Minibinder design against an EVE domain-containing protein

The target was an EVE domain-containing protein from Bacteroidota, possibly a single domain of it. Its site combined a helical stretch near the N terminus, a strand available for backbone pairing, and nearby loops bearing charged residues. All structures and binding outcomes described here were computed, and none was measured.

Target sequence: MCSMHSGAHNLEHLTKHASLAVGVRRSELREGDVLMLYTRNSVYTARFLGKGRFAVTGGWFDLNTGSPDEIAITGSTWGGKCIHRELVASPGMRVEFGNRVVTSVLQRVVRIPATLLN

Starting minibinder, 94 residues: MEVEIEMSFNGNVIFKEKREPDPNFDPNDPQSLFKLQLKIGVELLKKYGKKLDPDGKSDYRIILDKEKLPDGKIRLIITVKISTGEIIIRITIN

The binder's first helix lay along the target's helical stretch, while its third strand formed backbone hydrogen bonds with target K81, I83 and R85. Each trial made replacements in the best binder so far, the incumbent.

In trial 1, the binder carrying V42I and R61L showed about the same predicted affinity as the incumbent. In the helix, I42 touched target L11 and E12 as valine had. In the strand, R61 had formed a salt bridge with target E96 while lying against the like-charged R100, whereas L61 met target K81 and I83. Losing the bridge may have been offset by reduced repulsion and new packing. Neither replacement was kept.

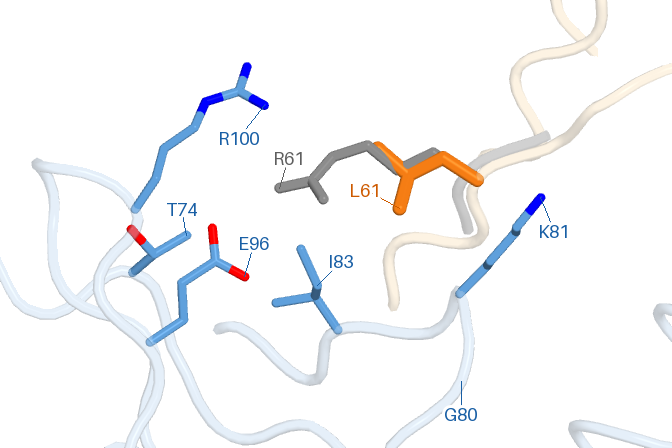
R61L is shown near target K81, I83, E96 and R100, with the old side chain gray, the new one orange and target residues blue. The close-ups each come from a single predicted structure, whose polar contacts are dashed; the text counts only contacts that most of the models share.

In trial 2, introducing V42A and G56M increased predicted affinity. The smaller A42 only grazed target A8, L11 and E12, while loop residue M56 rested on target S3, which glycine had hardly reached. Binder F34 exchanged target A18 for L20 and W78. A smaller side chain may have let the helix settle differently while methionine added contact, but their contributions were not separated. This variant became the incumbent.

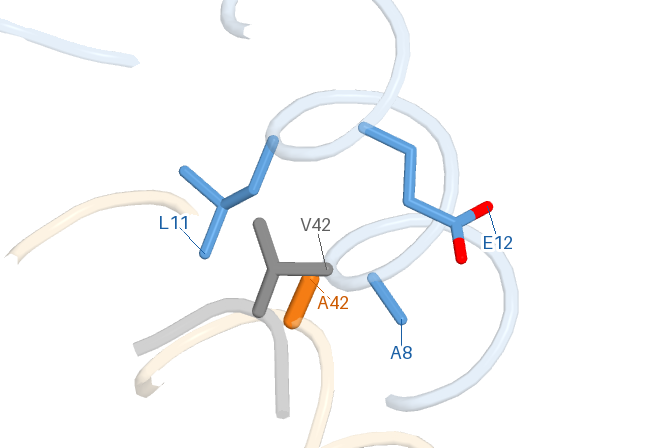
V42A is shown with target A8, L11 and E12.

Trial 3 built the F34E and L38M variant, which was predicted to be a far weaker binder. In the helix, F34 had lain against target L20, W78 and H84. E34 retained only H84 of these, adding a hydrogen bond to it and a salt bridge with target R25. M38 kept leucine's contacts with target L14 and T15 and added A18 and H84. The polar bonds may have been poor compensation for lost hydrophobic packing. The incumbent stayed.

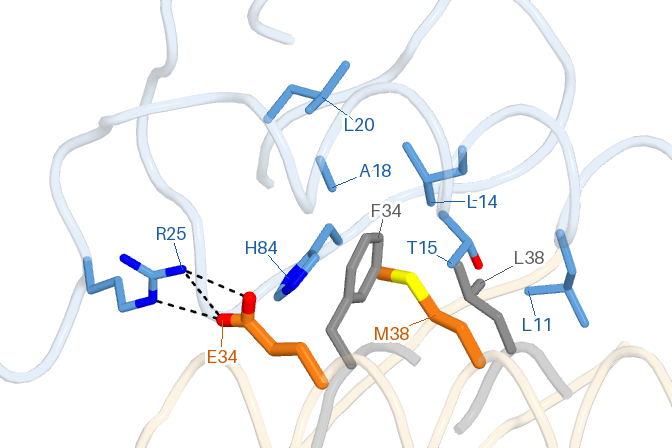
F34E and L38M are shown with target L14, T15, L20, R25 and H84.

Per the model, A42K and M56G in trial 4 probably impaired recognition of the target. K42 lay against target L11 and formed a salt bridge with E12, but binder K46 lost its own bridge to that glutamate. G56 gave up most of the contact with target S3. One lysine seemingly just displaced another while the loop lost packing, and the pair was dropped.

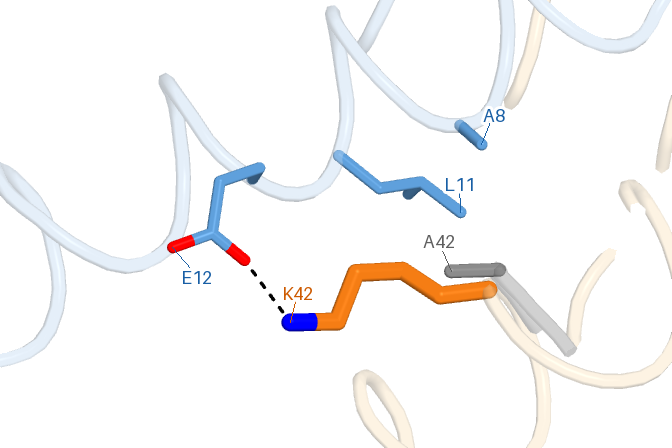
A42K is shown with target A8, L11 and E12.

With A42P and V80P included in trial 5, the binder was expected to underperform the incumbent by a wide margin. A42 had lightly touched the target helix, and V80, in the fourth strand, had contacted target M4. The variant could not be placed reliably and was discarded. Proline lacks a backbone amide hydrogen and may have disrupted the helix, the strand or both.

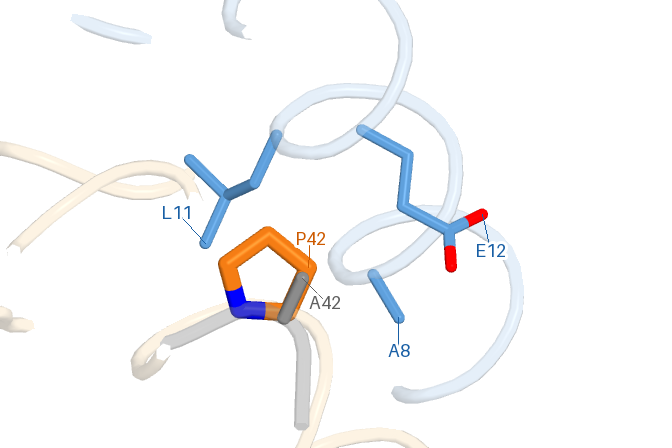
A42P is laid onto the earlier design's pose beside target A8, L11 and E12.

Trial 6 modified the binder through the loop replacements D53S and Y60H, and its predicted affinity fell. D53 had touched target M4, while S53 found no lasting partner. H60 stayed against target G7 and K81 but lost tyrosine's contact with target S6, including a hydrogen bond to its backbone. Both smaller side chains plausibly loosened the hold on the target's N-terminal end, and neither was kept.

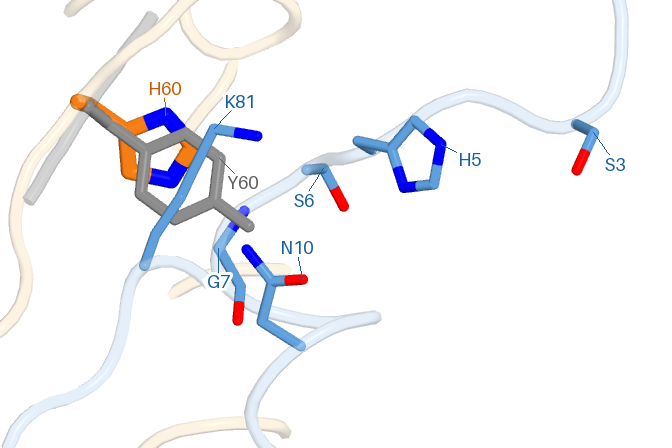
Y60H is shown with target S6, G7 and K81.

In trial 7, the binder carrying L45K and R61L showed a large loss of predicted affinity relative to the incumbent. Helix residue L45 had rested on target A8, and R61 had paired with target E96. No dependable complex emerged, and the variant was dropped. Since R61L had been tolerated in trial 1, the new charge at 45 was the likelier cause, although it was not tested alone.

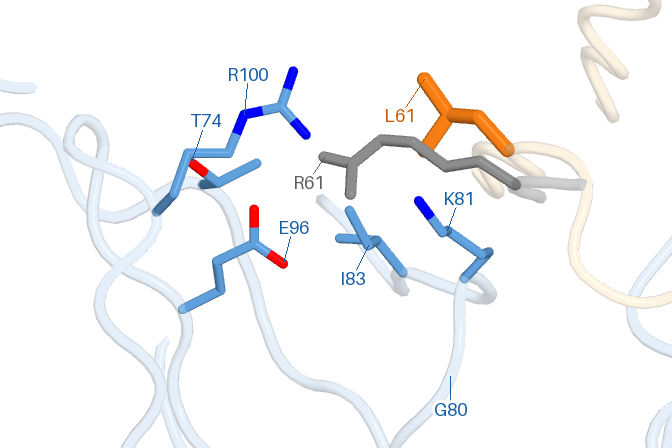
R61L is shown with target K81, I83, E96 and R100.

In trial 8, introducing L38M alone left predicted affinity essentially unchanged. The side chain kept target L14 and traded T15 for L11, apparently an even exchange of packing. The incumbent stayed, and the result pointed to F34E, alone or in combination, as the source of the loss in trial 3.

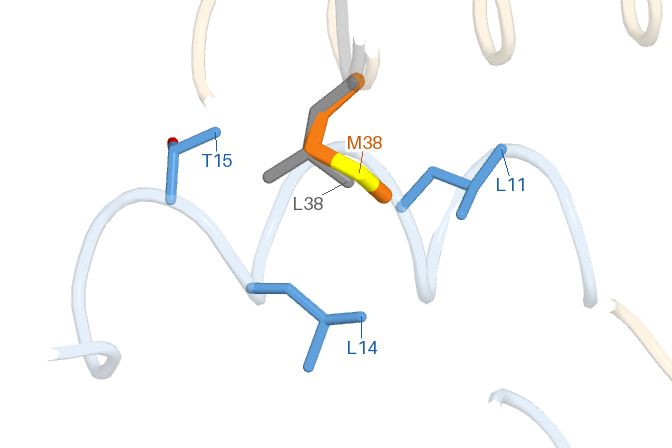
L38M is shown with target L11, L14 and T15.

The Q31R and I62F variant of trial 9 was modelled as a much weaker binder. In the helix, R31 kept target S19 and reached V22, but lost glutamine's hydrogen bond to the target L20 backbone. In the strand, F62 preserved the backbone pairing and the contacts with target G7, L11 and C82, and also leaned on K81. Nearby, binder Y60 lost its hold on target S6. The bulkier ring may have disturbed that loop, though the contacts did not clearly explain so large a drop. Both replacements were discarded.

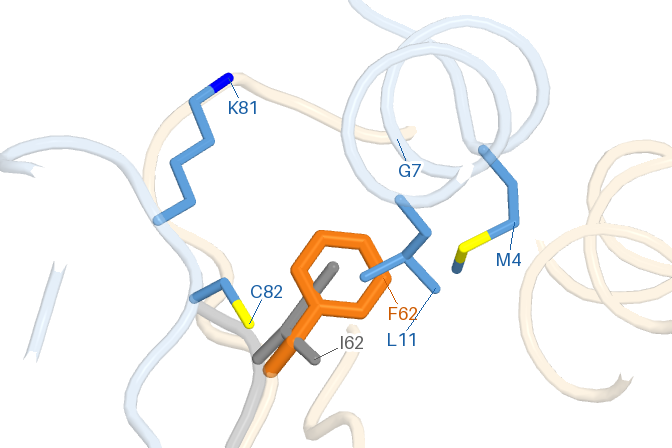
I62F is shown with target G7, L11, K81 and C82.

According to the model, F34M and L64M in trial 10 probably left recognition intact. M34 kept target W78 and H84 and exchanged L20 for A18 and A21. In the strand, M64 retained leucine's backbone bonds and its contact with target C82, adding H84. Methionine seemed an adequate hydrophobic substitute at both positions, but the incumbent stayed.

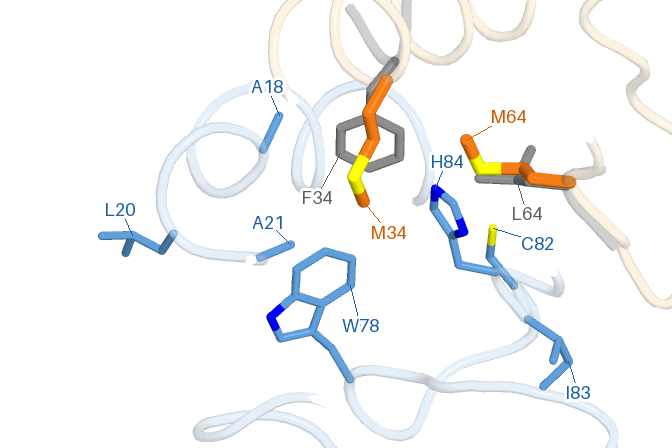
F34M and L64M are shown with target A18, A21, W78, C82 and H84.

With L64Q included in trial 11, the binder was predicted to fall far short of the incumbent. L64 had sat against target C82 while its backbone paired with target I83 and R85. The variant had no trustworthy placement and was dropped. Given the tolerance for similarly sized methionine, glutamine's polarity was the likely problem.

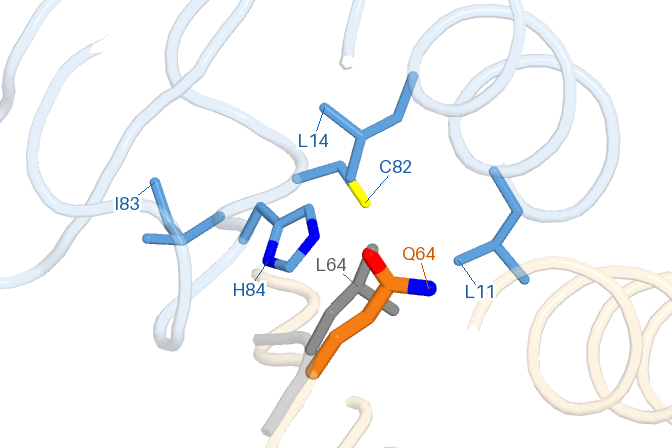
L64Q is shown with target L11, L14, C82, I83 and H84.

Trial 12 modified the binder through F34L and I63L, and its predicted affinity rose. L34 kept target L20 and W78 but released H84. In the strand, L63 reached target I83 as well as R85, which isoleucine had already touched, and binder S58 gained a backbone hydrogen bond to target K81. Broader packing along the strand may have helped while position 34 stayed hydrophobic, but neither replacement was isolated. Both were carried forward.

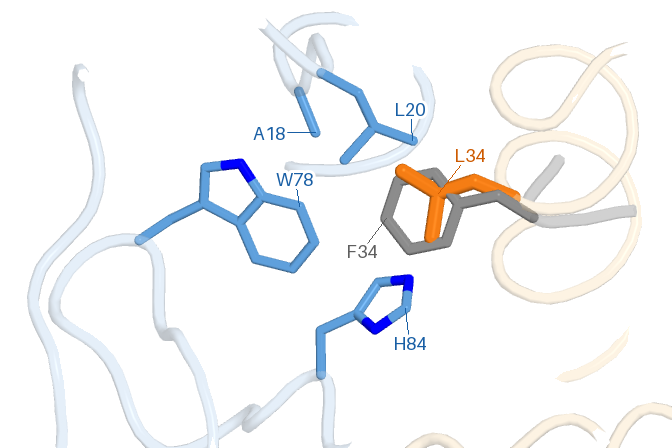
F34L is shown with target A18, L20, W78 and H84.

In trial 13, the binder carrying I62Y and L64V showed a large loss of predicted affinity against the new incumbent. Besides pairing with the target strand, I62 had contacted target G7, L11 and C82, and L64 had contacted target W78 and C82. No reliable arrangement was found, so crowding by tyrosine and a gap left by valine remained conjectures. The pair was dropped.

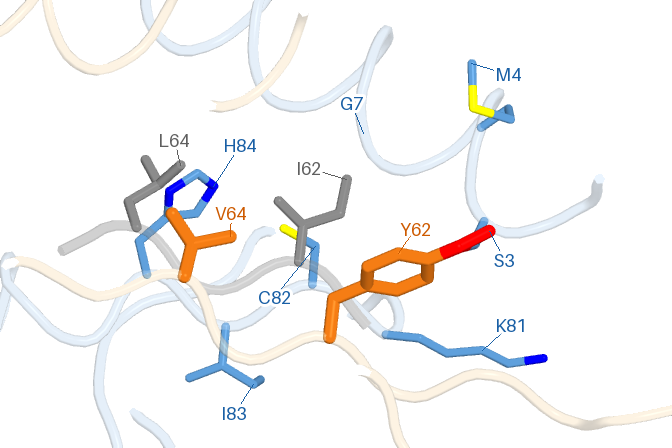
I62Y and L64V are shown with target G7, K81, C82, I83 and H84.

In trial 14, introducing L34I and A42S decreased predicted affinity. I34 touched target H84 in place of L20 and W78. S42 kept alanine's contacts with target L11 and E12 and added a hydrogen bond to the target A8 backbone, while binder S58 lost its bond to target K81. The new bond apparently did not offset these losses, and the incumbent stayed.

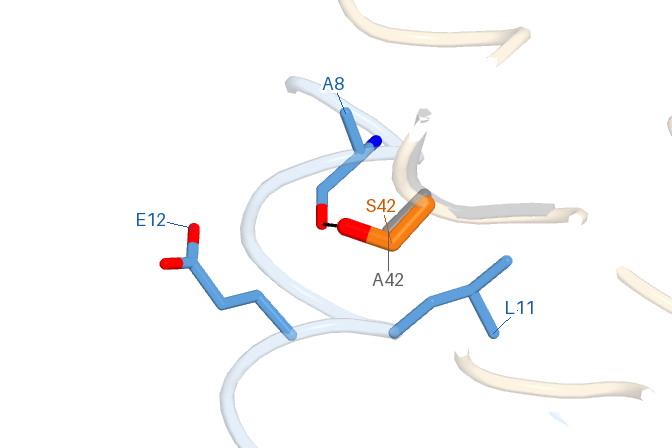
A42S is shown with target A8, L11 and E12.

Trial 15 built the Q31V variant, which was predicted to be the stronger binder. Q31 had touched target S19 and hydrogen-bonded to the backbone of A18 and L20. V31 instead nestled against target A18 and S19. Binder L34 and K35 also gained contact with target A18, and L34 traded target L20 for H84. Closer nonpolar packing seemed to be worth more than hydrogen bonds for which water could compete. This variant became the incumbent.

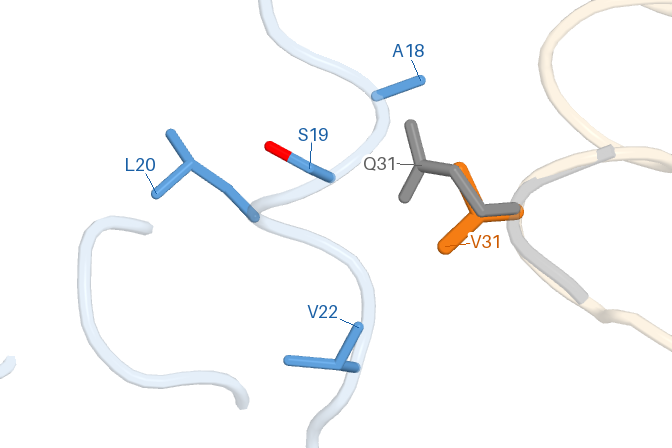
Q31V is shown with target A18, S19, L20 and V22.

Per the model, K46E and D53L in trial 16 probably left recognition about the same. Helix residue E46 lost lysine's salt bridge with target E12 and only brushed A8. L53 lost aspartate's hydrogen bond to target S3 and made no consistent contact. Those polar interactions may have contributed little, or effects not evident in the contacts compensated. Neither replacement was kept.

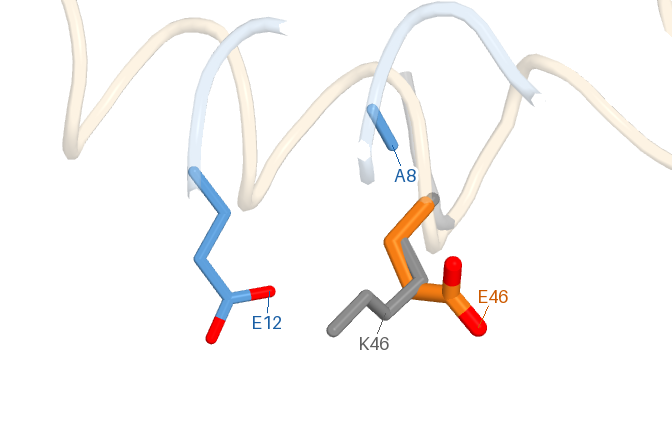
K46E is shown with target A8 and E12.

The best design overall came from trial 15 and carried Q31V, F34L, V42A, G56M and I63L. It was predicted to bind far better than the starting design, with a confidently modelled interface.

Final sequence: MEVEIEMSFNGNVIFKEKREPDPNFDPNDPVSLLKLQLKIGAELLKKYGKKLDPDMKSDYRILLDKEKLPDGKIRLIITVKISTGEIIIRITIN

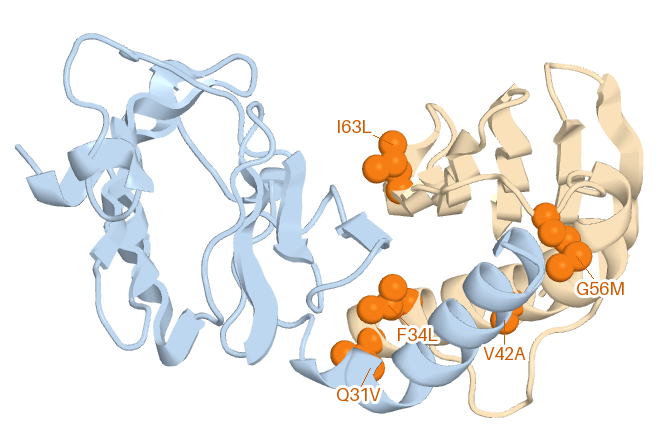
The whole final complex is shown with the target pale blue, the binder pale orange and side chains that differ from the start as orange spheres.

The predictions favored a binder strand paired with target K81, I83 and R85 and carrying aliphatic side chains: isoleucine at 62, leucine at 63, and leucine or possibly methionine at 64. Binder D59 and D65 flanked it with salt bridges to target K81 and R85, though neither was varied. On the binder helix, they favored valine at 31 against target A18 and S19, a hydrophobic residue at 34 that reached target W78, leucine or methionine at 38, a small alanine at 42 and leucine at 45. In the loop, binder M56 and Y60 covered the target's N-terminal end.

The predictions disfavored polar glutamine at binder position 64. With less certainty, because the replacements came in pairs, they also disfavored charge at 31, 34, 42 or 45, aromatic rings at 62, histidine at 60, and proline within a helix or strand. Overall, they favored well-fitted nonpolar packing around an intact strand pairing over additional salt bridges or side-chain hydrogen bonds.